Side-chain requirements for an antibody Fv directed at an ester cyclase

A glutamate near the C-terminus of the target, the ester cyclase from Ignavibacteria bacterium, stood out in the binding site, since all the heavy-chain CDRs of the starting antibody Fv converged on it.

Target sequence: MKAGKVVEEFLTAIENNNFTKADNFLSKDFKAVGLGPDPLNSDEFLGAHLALNKGLPDFRFNFKITEDRADRVYLKVKITGTHKNTIPSPAPGIKAIPATNKSVVMPEEPVEITVKDNKITKLKLVHVDGGGLMGLMKQLGVELPAEVTH

Starting Fv: VH: EVQLVESGPALVKPTQTLTLTCSFSGFSLSTSGVYVSWIRQPPGKALEWLALISLAESSNYITYSSSLKTRLTISKDTSKSQVVLTMTNMDPVDTATYYCARVQPKIFTGTQWFDLWGRGTLVTVSS VL: QPVLTQPPSASGTPGQRVTISCSGSSSNIEVYAVSWYQQVPGTAPKLLIYGNKNRASGVPDRFSGSKSATSASLAISGLQSEDEADYYCAARDDSGDDPAVFGGGTKLTVL

Modelled complex:
């Protein structure tokens, strides 16, 4: 399977709430970086997306692959959704977030994904102003504590 | 040299207020936040989480066990490297070993885990 | 009704594999990562597993954690006599807005 197809099926599985299928695309040593000061493992990354999907049942990546190399995929995401349900706590020290009914439209965010043997081994979110979880929470009127933003 | 040490009275009478101090050292507070929690364990029984406070100077985040929140107050004095827990109206069922523990918060996880524990201090509530 | 349910005891002989379950719900284990603690009698608890499956520093690789749906499991392979201890799971629980709730504990006996 081509690397771009692996990434496409992975992101689509998340959008469809099929986290078992999504996990099958991740290697045992998977790391997500650029999301905060520490890398996330597969359970932490998928858990964050499960929380977002519960709160925003219409969550979409709106992804567009810009380059598909043998072991590296470059893409952009433009996350959208409507905050219609409680979001489980996104970080220690923050309560679950009751529905605000606000629409989220994130800026376009570059993502780099490394694929080996049909498994994703690394995902890197490239920082943009207004991006990431902090940007999403700000659109909902929620401030993250300083303890988790460094 | 990272340490947490609990201190307080070994014996209190029913209805008295318990005050416990957690003295901490070896934590870097300049680059990342750290939380401190209190957990207790009655003799021969399970662990019970009590309270959490952020050590970041700019944060006033505090949360309490839903079942005990009316009896608990947690505070910090970062200049003394201390966290203080008070628990009002002590009763013999509150006899337990009381621990303080460190939490290092992580974005994209709502879960706490206690990566460093003090040795605990036993508090007995007499009749 | 405990929020997180563990069997009160487990046992095995040296060299065997033992699993300890932790049953929760959609307000905790389904949406939040699980941690596991070992407590040797008379000592403070020690972190074994965090983030469902990550071993804490210094924890042997014969300890492993996993999660499926609303249940988590701690597995100990190659059981040794020093593994005799109490084991606790923990997770955040939204039903009480508790950032951590512990299971009732499992006393592991090495025969």
């Amino acid at each position: 399977m081509k690397a771009g197809k692996v990434v496409e099926e992975f992101l689509t599985a998340i959008e469809n709430n099929n986290f078992t299928k999504a996990d099958n695309f991740l290697s045992k040593d998977f790391k997500a970086v650029g999301l905060g000061p520490d890398p996330l493992n597969s359970d932490e990354f998928l858990g964050a997306h499960l929380a977002l999907n519960k709160g925003l049942p219409d969550f979409r990546f709106n992804f567009k692959i810009t380059e598909d190399r043998a072991d590296r995929v470059y893409l952009k995401v433009k996350i959208t959704g409507t905050h219609k349900n409680t979001i489980p706590s996104p970080a220690p020290g923050i309560k679950a977030i009751p529905a605000t009914n606000k629409s989220v439209v994130m800026p376009e965010e570059p993502v780099e994904i490394t694929v080996k043997d049909n498994k994703i081994t690394k995902l890197k979110l490239v920082h943009v102003d207004g991006g990431g979880l902090m940007g999403l929470m700000k659109q909902l009127g929620v401030e993250l504590p300083a303890e988790v933003t460094h | 040299e990272v340490q947490l040490v609990e201190s307080g009275p070994a014996l209190v009478k029913p209805t008295q207020t318990l005050t416990l101090t957690c003295s901490f050292s070896g934590f870097s507070l300049s680059t990342s936040g750290v939380y401190v929690s209190w957990i207790r364990q009655p003799p021969g029984k399970a662990l019970e989480w009590l309270a959490l406070i952020s050590l970041a100077e700019s944060s006033n985040y505090i949360t309490y066990s839903s079942s005990l929140k009316t009896r608990l107050t947690i505070s910090k004095d970062t200049s003394k490297s201390q966290v203080v827990l008070t628990m009002t109206n002590m009763d013999p069922v509150d006899t337990a070993t009381y621990y303080c523990a460190r939490v290092q918060p992580k974005i994209f996880t709502g879960t706490q885990w206690f990566d460093l524990w003090g040795r605990g201090t036993l508090v007995t509530v007499s009749s | 009704q405990p929020v997180l349910t563990q069997p009160p005891s487990a046992s095995g002989t040296p060299g065997q594999r033992v699993t300890i379950s932790c049953s929760g719900s959609s307000s905790n284990i389904e949406v939040y990562a699980v941690s596991w603690y070992q407590q040797v009698p008379g000592t403070a608890p020690k972190l074994l597993i965090y983030g469902n499956k990550n071993r804490a520093s210094g924890v042997p690789d014969r300890f492993s954690g996993s999660k499926s749906a609303t249940s988590a499991s701690l597995a100990i392979s190659g059981l040794q006599s020093e593994d005799e201890a109490d084991y606790y799971c923990a997770a955040r629980d939204d039903s009480g807005d508790d950032p951590a709730v512990f299971g009732g504990g499992t006393k592991l006996t090495v025969l």

Besides this glutamate, E147, the site included a proline-rich loop from I87 to A96, a polar stretch from N41 to E44, and a hydrophobic patch around A48 and L133. Binder residues are marked heavy or light and numbered sequentially along each chain; unmarked residues belong to the target. All structures, and all judgements of whether binding rose, fell or held steady, came from computation rather than measurement. Each mutant was compared with the best design so far, termed the reference.

(1) The light D94V mutant scored far below the starting design. The aspartate, in CDR-L3, had only grazed P88 and A96, and the mutant could not be placed reliably on the target. Such marginal contacts did not explain so large a loss.

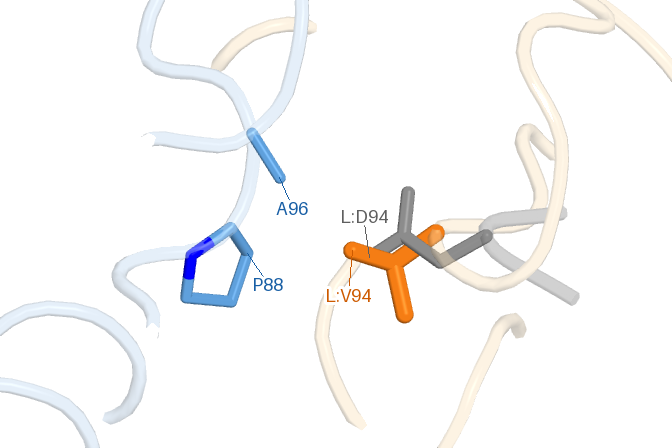
Light D94V beside P88 and A96, with the old side chain in gray, the new one in orange and target residues in blue. The close-ups each come from a single predicted structure, whose polar contacts are dashed; the text follows the consensus of the predictions, so the two can differ.

(2) With heavy G33E, F108Y and T109F and light N54H, predicted affinity decreased sharply. In the reference, heavy F108 in CDR-H3 lay against L35, A48 and L133, heavy T109 rested on E44, and light N54 hydrogen-bonded to N41. No dependable complex emerged. Larger side chains may have crowded CDR-H3, or the new glutamate may have repelled E147.

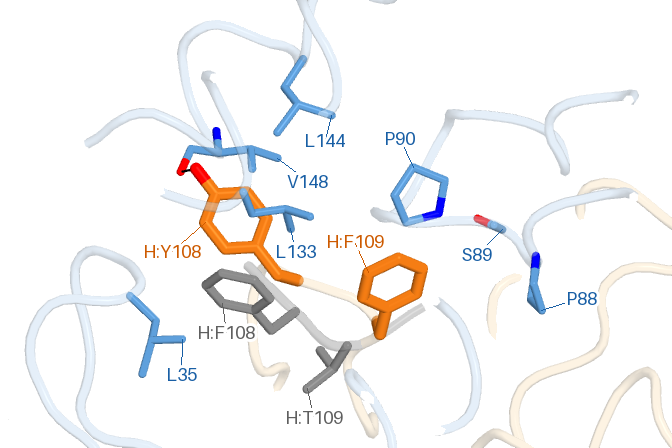
Heavy T109F and F108Y with L35, P90 and L133.

(3) Heavy G110T with light G51K, R92S and D94V was predicted to bind much more weakly. Both glycines had sat at the target surface, where space may be limited, while light R92 had contacted S89 and hydrogen-bonded to the I94 backbone. The mutant's position was uncertain, and because light D94V had been damaging alone, little could be inferred about the other replacements.

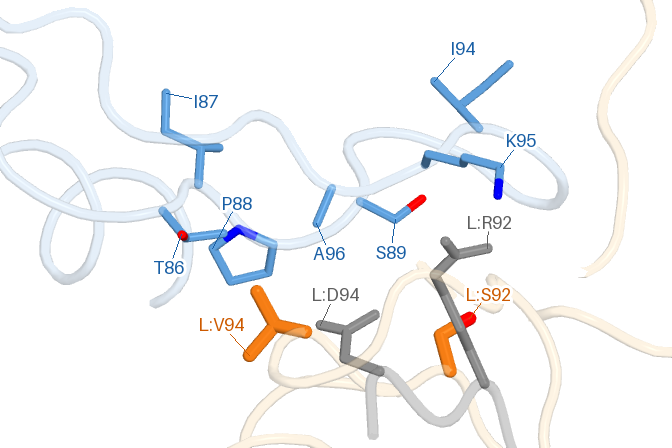
Light D94V and R92S near P88, S89, I94 and A96.

(4) Combining heavy G33E, Y35A and I107K with light G51L gave a mutant far inferior by the score. Heavy Y35 in CDR-H1 had covered P92 and E147, and heavy I107 had met L133 and V148. Removing the ring and putting a charge beside hydrophobic residues were both plausible costs, although no trustworthy arrangement was obtained.

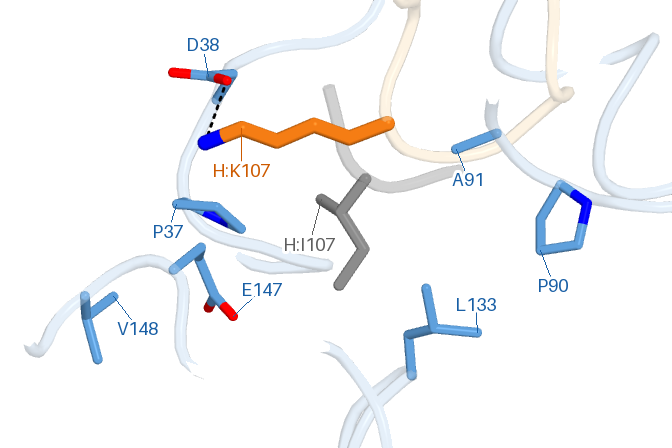
Heavy I107K among P37, L133, E147 and V148.

(5) Predicted affinity was much lower for heavy F108A with light Y32R and G51T. These replacements removed one aromatic ring from the hydrophobic patch and another, in CDR-L1, from P88 and S89. The binding mode was unresolved, so lost packing remained only a likely explanation.

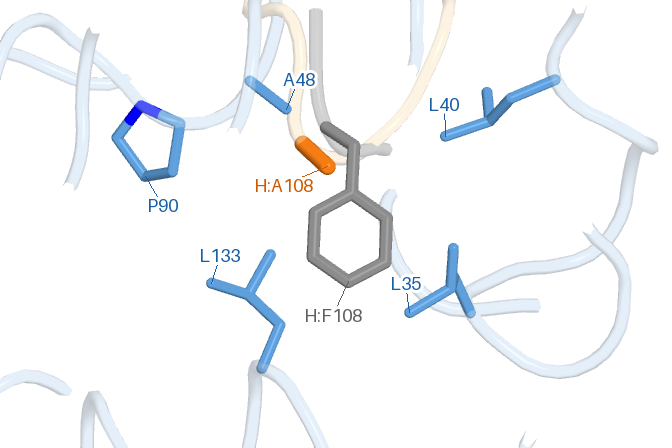
Heavy F108A facing L35, A48, P90 and L133.

(6) Heavy F108Q and G110A with light Y32N scored far below the reference. The same rings gave way to polar amides, and a methyl group was added beside the loop from S89 to P92. No reliable contacts could be assigned, but amides would presumably cover proline and leucine surfaces poorly.

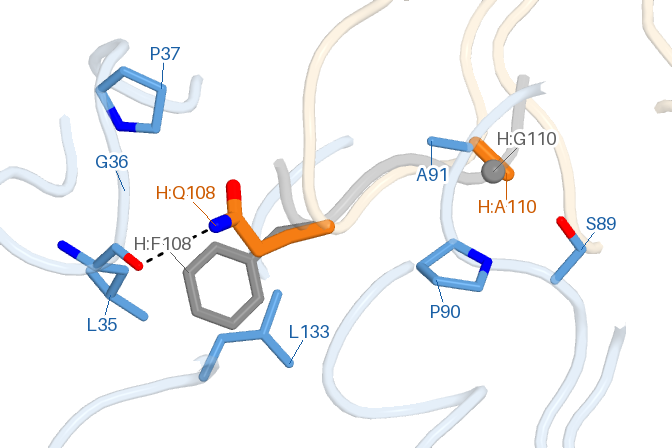
Heavy F108Q and G110A near L35, S89, P90 and L133.

(7) Light K53R increased predicted affinity, and this mutant became the reference. The lysine, in CDR-L2, had hydrogen-bonded to S42 and leaned on D43. Arginine kept both contacts and added salt bridges to D23 and D43, although heavy I107 lost its contact with L133. The broad guanidinium group probably engaged this acidic surface more readily than an amine.

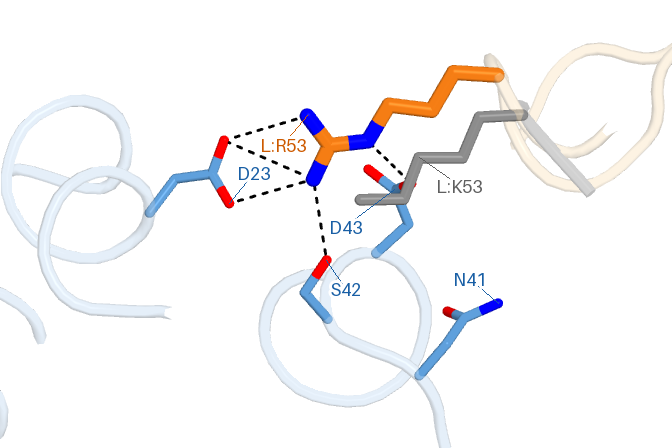
Light K53R with D23, S42 and D43.

(8) The mutant carrying heavy G33Q, Y35F and S54N and light A33S was predicted to bind much more tightly, and all four replacements were carried forward. Heavy Q33 reached H150, heavy F35 added P145 to its contacts with P92 and E147, and heavy N54 packed against E147 while preserving the serine's hydrogen bond to it. Nearby in CDR-H2, the backbones of heavy L55 and A56 also bonded to E147. Light position 33 made no lasting contact before or after. A closer fit around the glutamate may account for the gain, but no replacement could be credited individually.

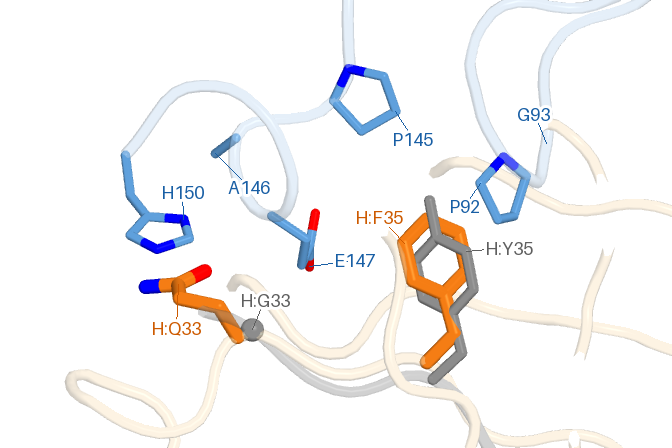
Heavy Y35F and G33Q with P92, P145, E147 and H150.

(9) Heavy F108Y and G110F with light R53S proved far inferior by the score. Heavy F108 had by now settled among A48, A51, L52, I87, P90, L133 and M137. In the mutant the Fv shifted: heavy F110 lay against A48 and A51, while the tyrosine moved toward L35 and P37 and lost the backbone hydrogen bond to P90. The rings may have competed for one pocket. Light S53, meanwhile, scarcely reached D43.

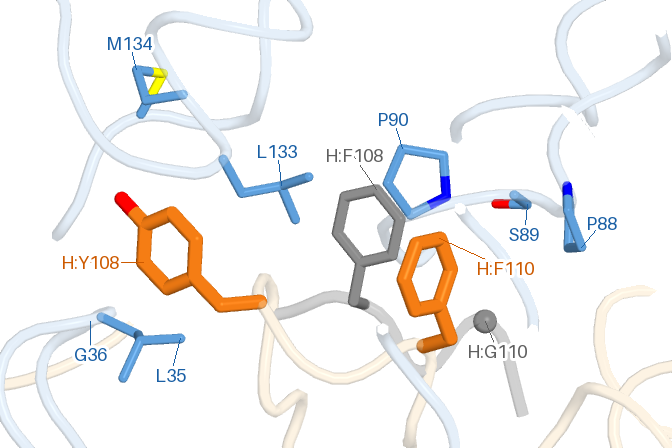
Heavy F108Y and G110F near L35, P88, P90 and L133.

(10) Light R53P alone greatly decreased predicted affinity. The hydrogen bond to S42 and the salt bridge to D43 disappeared, leaving only a glancing contact with D43. Proline offers neither a donor nor a charge, and it may also have strained CDR-L2.

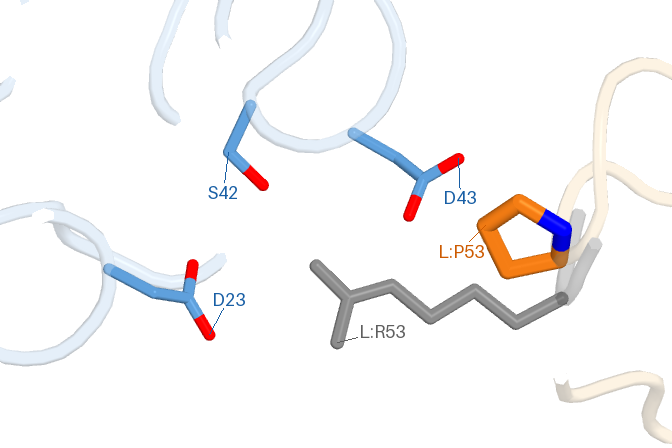
Light R53P beside D23, S42 and D43.

(11) Much weaker binding was predicted for heavy Y61S and I107M with light R53Q. Heavy Y61 had spanned G93, I94 and P145, whereas serine merely brushed G93. As the Fv changed position, heavy M107 met P37 and A91 in place of L133 and L144, and light Q53 had no stable partner. The loss was probably shared among these sites.

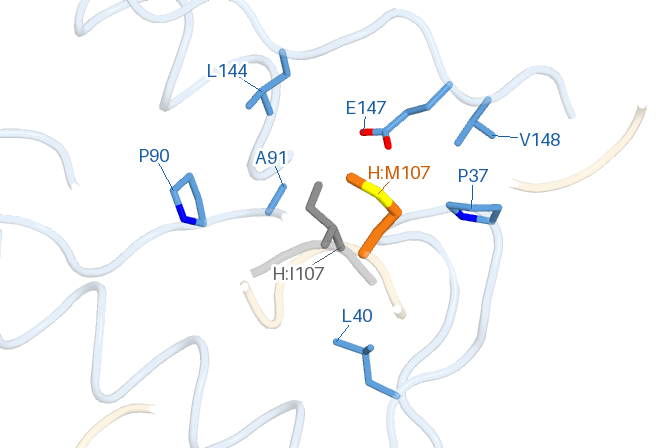
Heavy I107M with P37, A91 and L144.

(12) Light V31I scored below the reference. Isoleucine touched K54 and P88 just as valine had, so the local contacts offered no explanation. Farther away, heavy K106 lost its salt bridge to E44 and heavy P105 left E147, although other CDR-H3 contacts formed. The extra carbon may have altered how the Fv was seated.

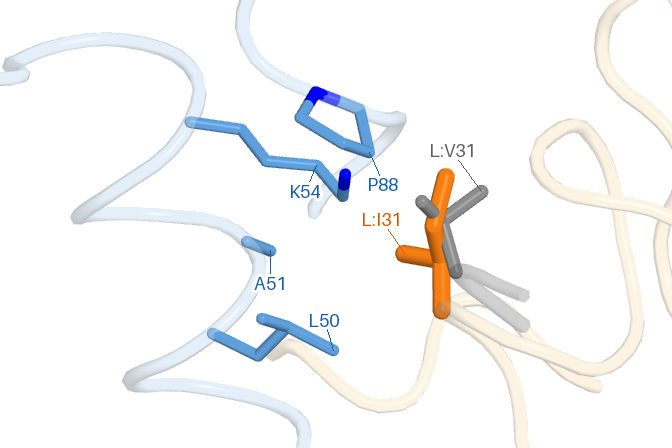
Light V31I next to L50, A51, K54 and P88.

(13) For heavy F35M, Y61T and K106I with light R92Q, predicted affinity was far lower. Heavy M35 and T61 both failed to reach P145. Heavy I106 still touched E44 but lacked the lysine's salt bridge and its hydrogen bond to the P39 backbone, while light Q92 kept a bond to S89 but not to I94. Reduced aromatic coverage and fewer polar bonds probably both contributed.

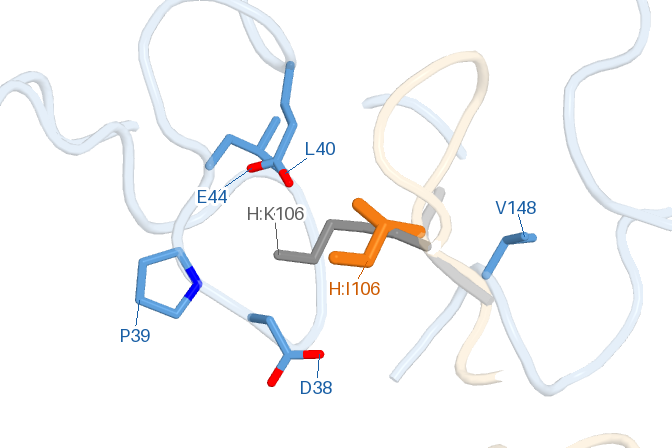
Heavy K106I near P39, L40 and E44.

(14) Heavy Q33G with light N52S and D94Y was superior by the score and became the reference. Light S52 hydrogen-bonded to D43, where the asparagine had made no persistent contact, and light Y94 packed against P88 and A96. Its ring may suit that surface better than valine, suggesting that lost charge alone did not explain light D94V. The gain could not be apportioned, and it came despite the loss of the heavy Q33 contact with H150, the light Y32 packing and the light R53 salt bridge to D43.

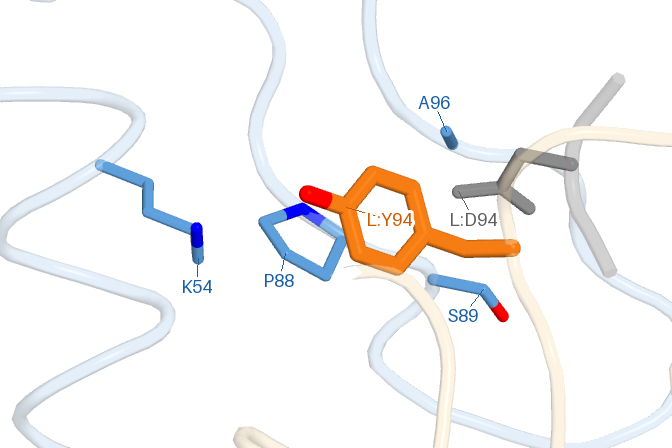
Light D94Y with K54, P88, S89 and A96.

(15) Heavy F35L and T111I with light E30Y and G51A scored far below the reference. Heavy L35 no longer reached P145, heavy I111 gave up the threonine's hydrogen bond to E44, and light Y30 stayed on L50 but lost the salt bridge to K54. Light A51 added packing against E44, apparently too little to compensate.

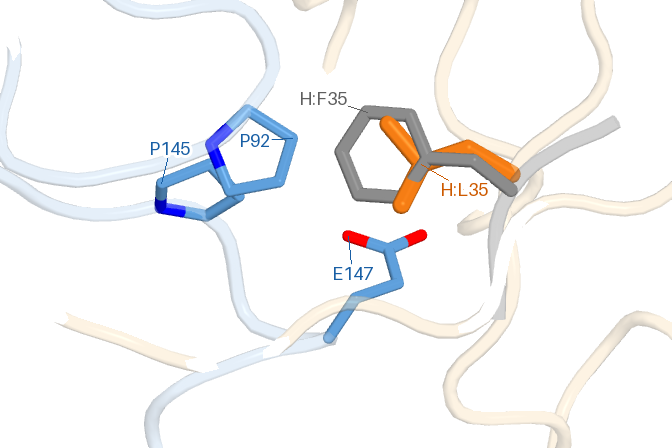
Heavy F35L beside P92, P145 and E147.

The best design overall was mutant 14, predicted to bind far more tightly than the starting Fv through a confidently modelled interface. It retained heavy Y35F and S54N and light A33S, N52S, K53R and D94Y, with heavy position 33 restored to glycine.

Final Fv: VH: EVQLVESGPALVKPTQTLTLTCSFSGFSLSTSGVFVSWIRQPPGKALEWLALINLAESSNYITYSSSLKTRLTISKDTSKSQVVLTMTNMDPVDTATYYCARVQPKIFTGTQWFDLWGRGTLVTVSS VL: QPVLTQPPSASGTPGQRVTISCSGSSSNIEVYSVSWYQQVPGTAPKLLIYGSRNRASGVPDRFSGSKSATSASLAISGLQSEDEADYYCAARDYSGDDPAVFGGGTKLTVL

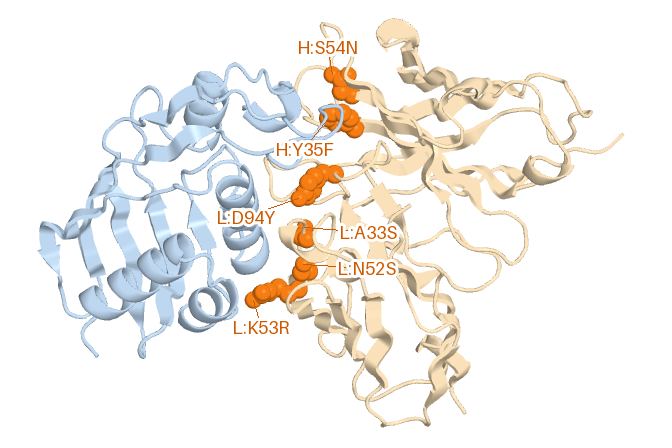
The final complex, with the target in pale blue, the binder in pale orange and side chains that differ from the start as orange spheres.

Taken together, the predictions favored aromatic rings on the target's nonpolar surfaces: heavy F108 in the pocket by A48 and P90, heavy F35 and Y61 between the proline-rich loop and P145, and light Y94 on P88. They favored complementary polar partners for its charges, with heavy N54 and the adjacent backbone at E147, heavy K106 and T111 at E44, light S52 and R53 at S42 and D43, and light E30 at K54. Only the benefit of light R53 was isolated; the other preferences rested on contacts and combined replacements. The predictions disfavored proline at light 53, valine at light 94 and isoleucine at light 31. Less directly, they argued against removing the heavy-chain rings, exchanging polar anchors for hydrophobic residues, or enlarging heavy G110 and light G51.